# Swapping residues in a minibinder against phosphohistidine phosphatase

The target is a bacterial phosphohistidine phosphatase.

Target sequence: MQDSQRQLTVRGQHEVNQMALWLQQHYAAFDWIWASPYTRTRQTAELMLAKQAPFSQLDIVPELVPDGDAAVFKSYLDARLADTPDARVLLVSHMPLVSFLVEAFSQPGQTPVFSTAQLACIDYRPERGGRLLERLSPQELALLSV

Starting binder: QKYSAEERRRMRRELAGNGAIVPDGIIVVFDDPHYELTPDDGDMTDEEFQARKTERLLEALRERRRQ

In silico complex, binder last:
């Protein structure tokens, strides 16, 4: 089986549902959900979309594959943000690209290792760059919610 | 494009309730949840998943330095 065809486990689906609910409650609705074409990222994105608004749009973005180029992706997103600078964007991708996406949208050298189903929230504007606000994983969320 | 900016703001407020309304211009980056590495193997430990991810990042950083 190709890596791109591997599916979420039942545990993985629960992790997504937990994080999707948390995002809905704390970050409201996203304008765009962009996902890698892999089976598991499509599954993730659909579970995320189920907790979003009717205006939320899911797109499959080939540049979000694990070995994608973060600088190329940033150029693409910046072009889309030029027309919609206030857009709220959820990127569903994989290691190692997610670490380079954090760097690309925040500061050089800021390449954190992600844990399973971890999110990183970035305050970003193309004109001013970005600031990493927080990271949260299901494990951390479960410890806070017990 | 079917929804005005005003409609989008209203729908966001309804979803968040009285929760924090974060500023626009937010990017959230989300990494893989738990997934199957083989058809029959759904029980990889968290440590094994984390080690695999760490090694992927280290290899990518080494490759960047060669460029």
């Amino acid at each position: 089986m190709q890596d791109s065809q591997r599916q979420l486990t039942v545990r993985g689906q629960h992790e997504v549902n937990q994080m999707a609910l948390w995002l809905q409650q704390h970050y409201a609705a996203f304008d765009w959900i962009w996902a890698s074409p892999y089976t598991r990222t499509r599954q993730t994105a659909e579970l995320m979309l189920a907790k979003q608004a009717p205006f939320s749009q899911l797109d499959i973005v080939p540049e979000l594959v694990p070995d994608g180029d973060a600088a190329v992706f940033k150029s693409y997103l910046d072009a889309r943000l030029a027309d919609t600078p206030d857009a709220r964007v959820l990127l569903v991708s994989h290691m190692p690209l997610v670490s380079f996406l954090v760097e690309a949208f925040s500061q050089p050298g800021q390449t954190p290792v992600f844990s399973t189903a971890q999110l990183a929230c970035i305050d970003y504007r193309p004109e001013r760059g970005g600031r990493l606000l927080e990271r949260l994983s299901p494990q951390e969320l479960a410890l806070l919610s017990v | 494009q079917k929804y005005s900016a005003e409609e989008r703001r209203r729908m966001r407020r309804e979803l968040a309730g009285n929760g924090a309304i974060v500023p626009d211009g937010i990017i959230v980056v989300f990494d893989d949840p738990h997934y199957e590495l083989t058809p029959d193997d759904g029980d990889m430990t968290d440590e094994e998943f984390q080690a695999r991810k760490t090694e992927r990042l280290l290899e990518a950083l080494r490759e960047r330095r060669r460029q």

All structures and binding effects here are computed rather than measured.

## The loop after the binder's strand, and its neighbours

Any binding penalty from H34K/L37P/R56A?

Result: None is predicted, and no bonus either. Binder K34 keeps its backbone hydrogen bonds to target T9 and E15, but loses a side-chain bond to T9 and brings positive charge near target R11. Binder P37 remains peripheral, while A56, in the second helix, meets target P96.

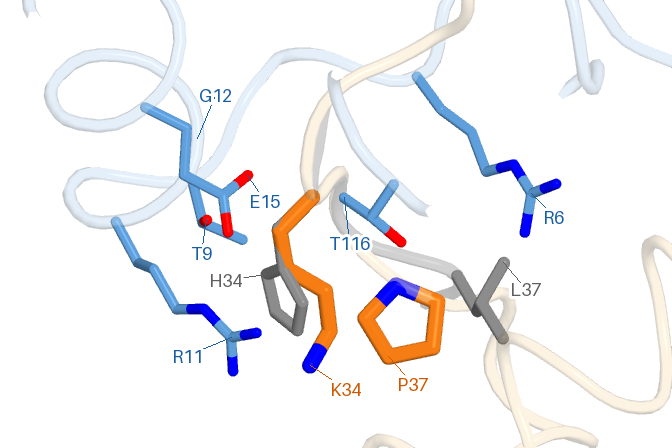
H34K/L37P near target R6, T9 and R11, with old side chains gray, new ones orange and target residues blue. Dashes in these pictures mark polar contacts in a single prediction; the description keeps to bonds found in a majority of the models.

Would you keep the V22A/P33V mutant or drop it?

Result: Drop it; predicted binding suffers. Before the strand, binder A22 loses valine's side-chain contacts with target Y27 and R88. Binder V33 trades target L8 for E15 and A117. Either swap could be responsible.

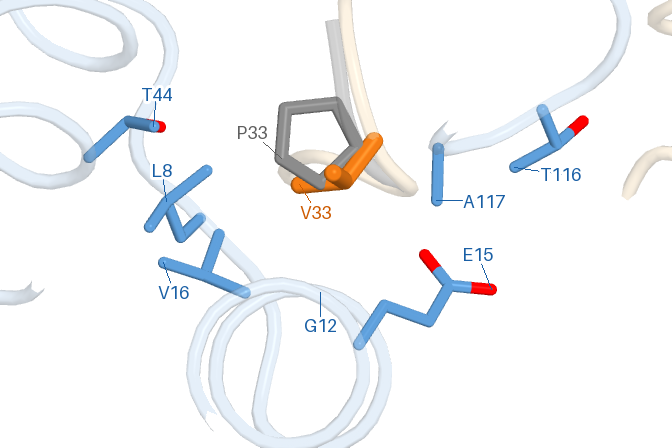
P33V beside target L8, G12, E15 and V16.

How would H34F change the interaction with the target?

Result: It likely wouldn't. The new ring lies against target R11 and T116, and the backbone bonds survive, suggesting that they matter more than histidine's polar side chain.

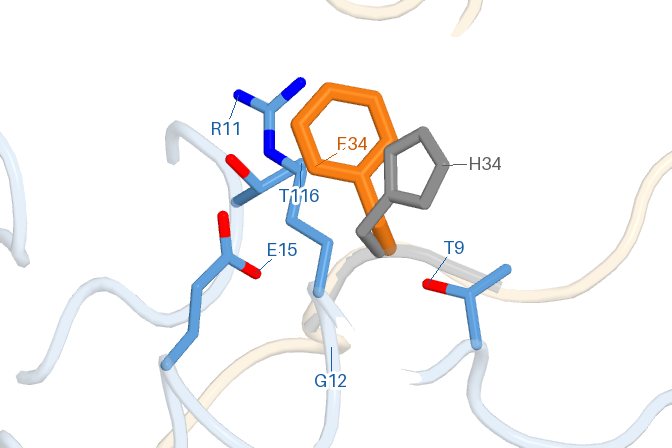
H34F beside target T9, R11 and T116.

Rate I27M, in the binder's strand, for its effect on binding.

Result: Neutral, most likely. Methionine keeps the hydrophobic contacts with target L91, F105 and Y124 and also reaches V89 and I122, without apparent benefit.

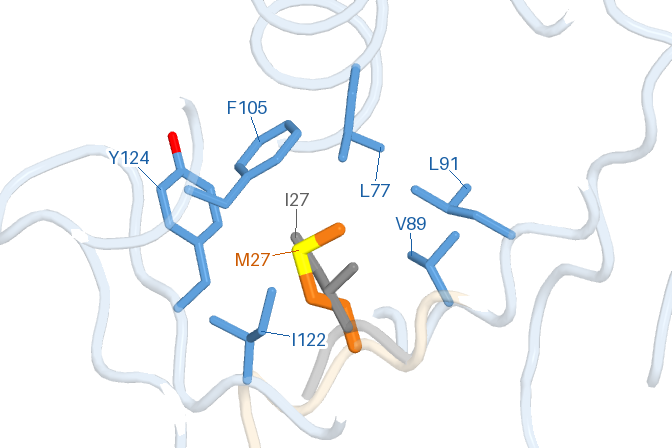
I27M among target V89, L91, F105 and Y124.

True or false: relative to the baseline, the best design so far, P33S would favor binding.

Result: False; predicted binding is unaffected. Serine gives up contact with target L8 and V16 but hydrogen-bonds to E15 and the G12 backbone, which may compensate.

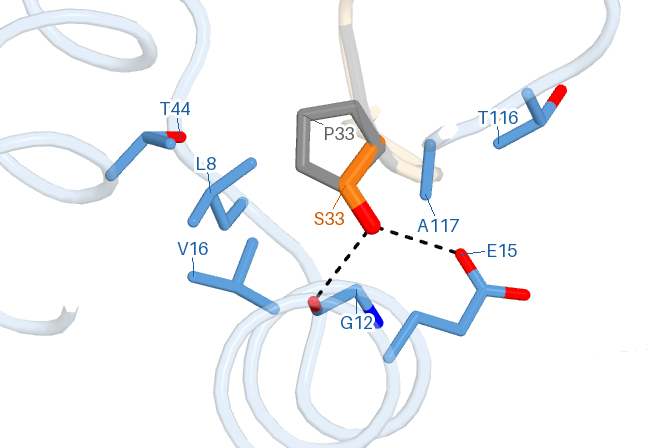
P33S beside target G12, E15 and V16.

Any binding penalty from E36F?

Result: Neither a penalty nor a bonus is expected. This loop position keeps its backbone bond to target Q7, and the ring's added contacts with L8 and T9 seem to count for little.

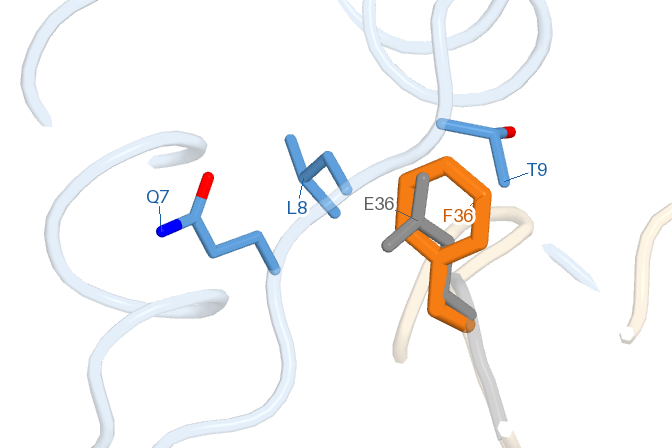
E36F along target Q7, L8 and T9.

Would you keep or drop A16P/P33R/A60V?

Result: Drop it; predicted binding falls sharply. Binder R33 leaves the site formed by target L8, G12 and V16 and only grazes R40. Binder P16 meets target Q24, while V60 loses target P96. Arginine may be too large here, though the swaps are not separated.

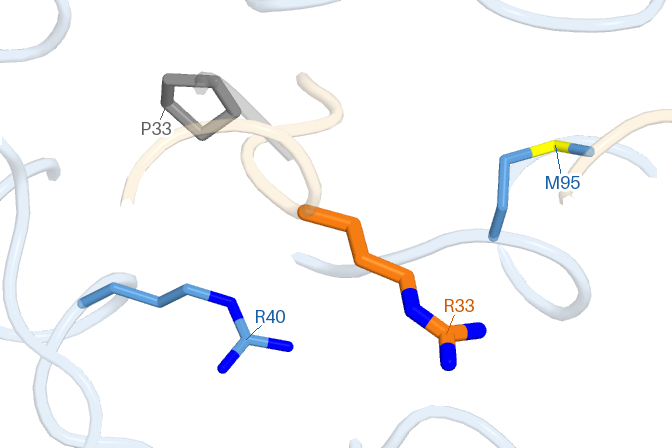
P33R near target R40 and M95, with the old binder laid onto the new pose.

How would H34Q/R56K change the interaction?

Result: Probably very little. Glutamine, also a hydrogen bonder, reproduces histidine's contacts with target T9, R11 and E15. Binder K56, like the arginine, stays at the fringe of target M95 and P96.

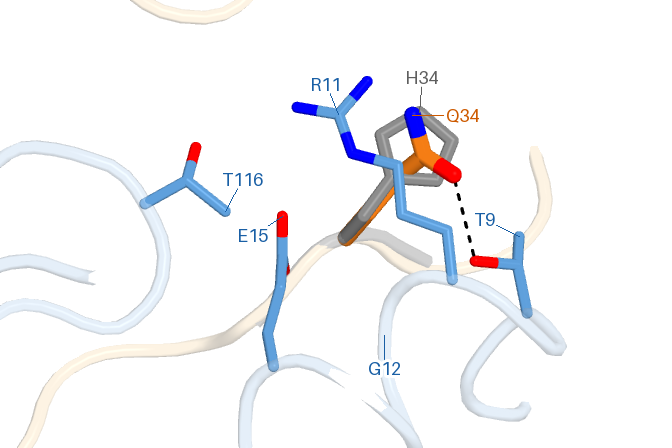
H34Q beside target T9, R11 and E15.

## The loop leading into the strand

Rate P23E as a change to the binder.

Result: Beneficial, most likely, and it becomes the baseline. Position 23 keeps its backbone bond to target R88, with no new contact to explain the gain. Elsewhere, binder R8 gains a salt bridge to target D86, and binder G17 and A20 engage target Q25 and H26. Removing proline may let the loop resettle.

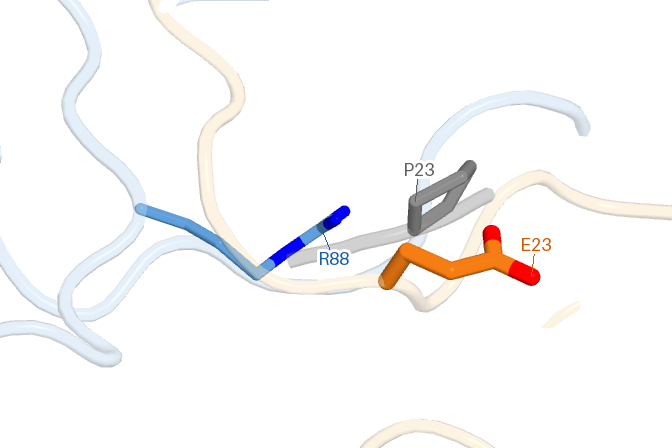
P23E beside target R88.

True or false: E23W/D24W would favor binding over this baseline.

Result: False; it is predicted to weaken binding. The backbone bond to target R88 persists, and W24 removes a like-charge pairing with target D86. However, binder R8 loses its bridge to D86, and two bulky rings may suit this charged surface poorly.

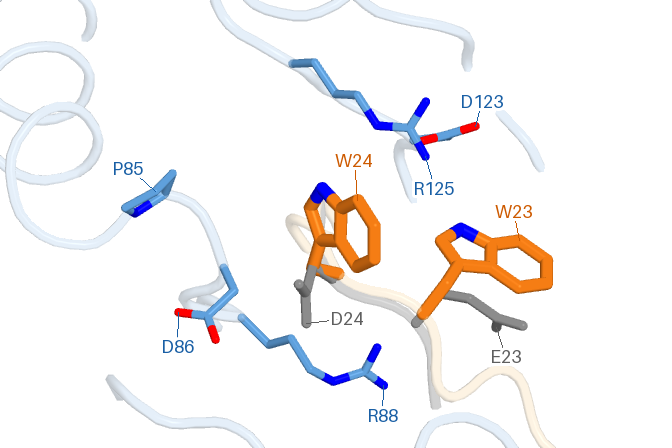
E23W/D24W near target D86, R88 and R125.

## The strand and its flanks

Any binding penalty from R8H/D31T?

Result: Yes, the prediction shows one. In the first helix, binder H8 loses arginine's salt bridges to target D31 and D86. In the strand, binder T31 retains the aspartate's contacts with target M95, V98, F114 and Q118. The lost bridges are a plausible cause, though not an isolated one.

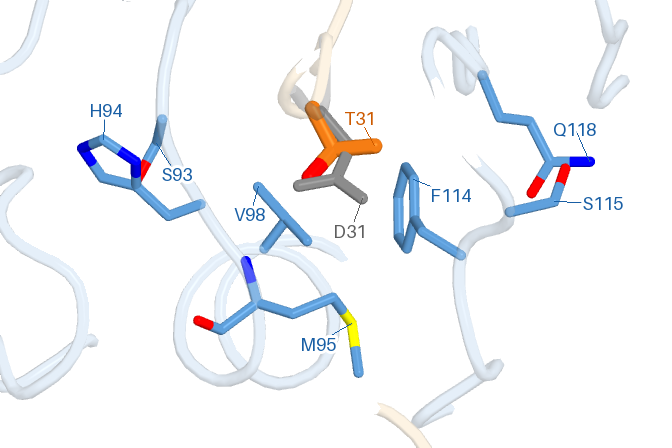
D31T among target M95, V98, F114 and Q118.

Would you keep or drop F30I/D41E?

Result: Keep it; predicted binding improves, making this the baseline. Binder I30 retains the backbone bonds to target L91 and S93. It gives up the ring's reach to target V16, M19, T44 and M48, resting against V92, A117 and L119. Binder E41 preserves a salt bridge to target R6. Isoleucine's preference for strands may help, but the credit belongs to the pair.

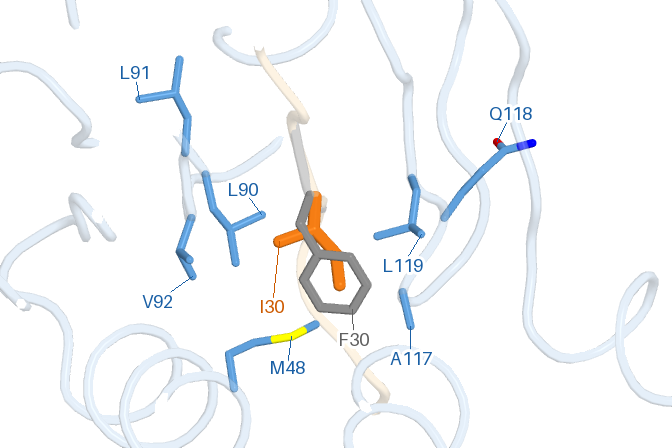
F30I among target V92, A117 and L119.

How would M11I/I27V change the interaction?

Result: It likely wouldn't. Binder I11, in the first helix, loses target P54 but holds F55. Binder V27 loses target F105 but holds L91 and Y124. Shorter hydrophobic side chains appear sufficient.

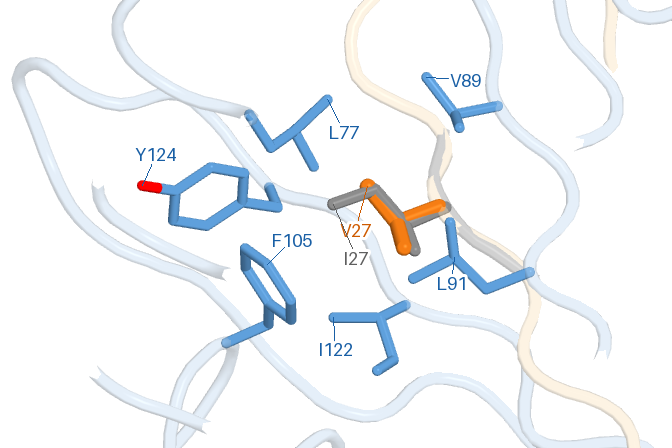
I27V near target L91, F105 and Y124.

Rate D32E/D46E for its effect on binding.

Result: Neutral, most likely. Binder E32, just past the strand, still pairs with target R40 and hydrogen-bonds to H94. Binder E46, in the second helix, still pairs with target R11. Both sites seem to accept either acid.

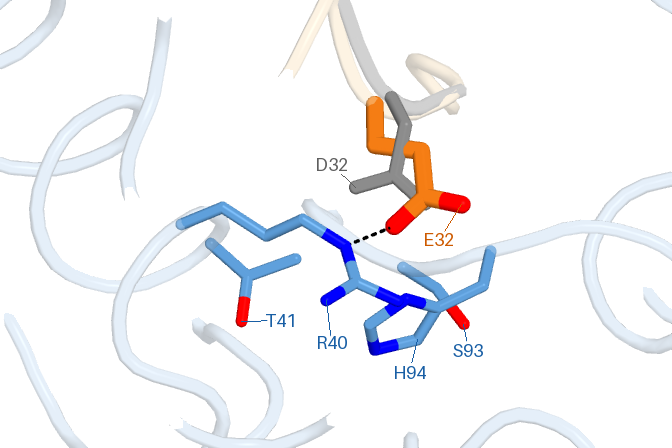
D32E beside target R40, S93 and H94.

## The strand, loops and helices together

True or false: I26Q/D31K/E41L would favor binding over the baseline.

Result: False; a large loss is predicted. Binder Q26 loses isoleucine's contacts with target Y27, F30 and R88. Binder K31 loses target V98 and the hydrogen bond to the M95 backbone, and L41 cannot form a salt bridge with target R6. Any of these could contribute.

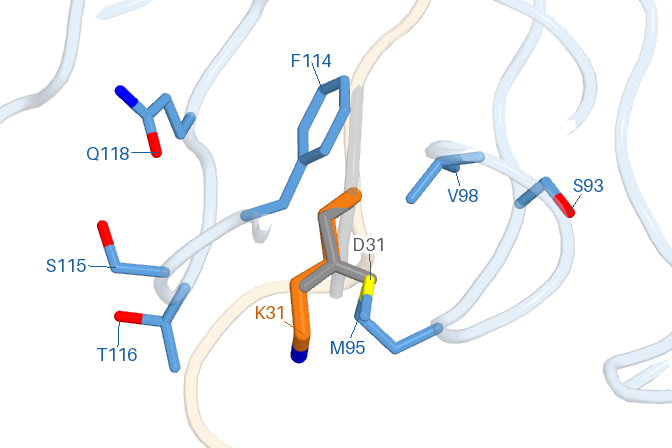
D31K near target M95, V98 and F114.

Any binding penalty from R9Q/P33R?

Result: Yes, a large one is predicted. Binder position 9 only skims target D86 before and after. Binder R33 gains a salt bridge to target E15 but loses L8, and neighbouring binder D32 loses its backbone bond to target A117. Both mutants carrying R33 fare badly, hinting that its bulk disturbs this loop.

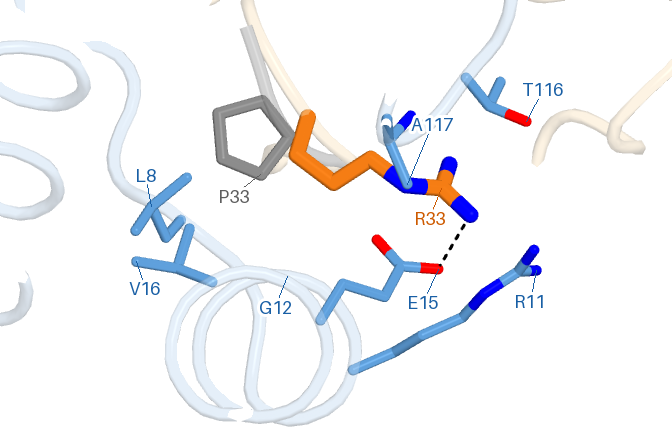
P33R among target G12, E15, V16 and A117.

Would you keep or drop G17A/V28A/K53N?

Result: Keep it; predicted binding improves, and it becomes the baseline. Binder A17 adds a loop contact with target Q25. Binder A28 keeps the strand's backbone bonds and touches target F30 and L90, but no longer L23, L119 or C121. Binder N53 retains lysine's contacts with target M95 and F114. Binder I30, F49 and L57 pick up target M48, T116 and T111, respectively, so the binder may seat better, though no single swap can be credited.

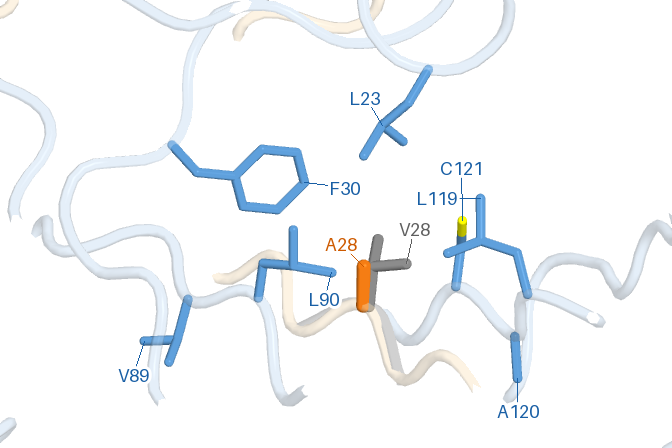
V28A near target L23, F30, L90 and L119.

## The whole interface

The best design carries G17A/P23E/V28A/F30I/D41E/K53N and is predicted to bind far better than the start.

Final binder: QKYSAEERRRMRRELAANGAIVEDGIIAVIDDPHYELTPDEGDMTDEEFQARNTERLLEALRERRRQ

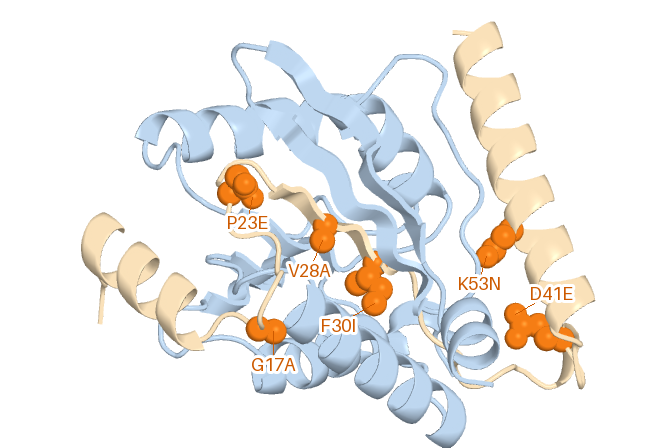
The final complex, with the target pale blue, the binder pale orange and side chains that differ from the start as orange spheres.

The predictions favor a binder strand, positions 26–31, whose backbone pairs with target V89–S93 on one side and Q118–I122 on the other. Modest hydrophobic side chains suit it: isoleucine at 26 and 30, alanine at 28, and isoleucine, valine or methionine at 27. Aspartate at 31 bonds to the target M95 backbone.

Around the strand, they favor glutamate over proline at binder 23, and a small residue, proline or serine, at 33. Binder 34 and 36 bond through their backbones and tolerate varied side chains. The best design keeps binder R8 facing target D31 and D86, and acids at 32, 41 and 46 facing target R40, R6 and R11. Its helices also cover target F55 and F100 with hydrophobic residues, a feature little tested here.

The changes to avoid all come from combined swaps, so each is a suspect only: arginine at binder 33, paired tryptophans at 23 and 24, glutamine at 26, lysine at 31, and loss of charge at 8 or 41.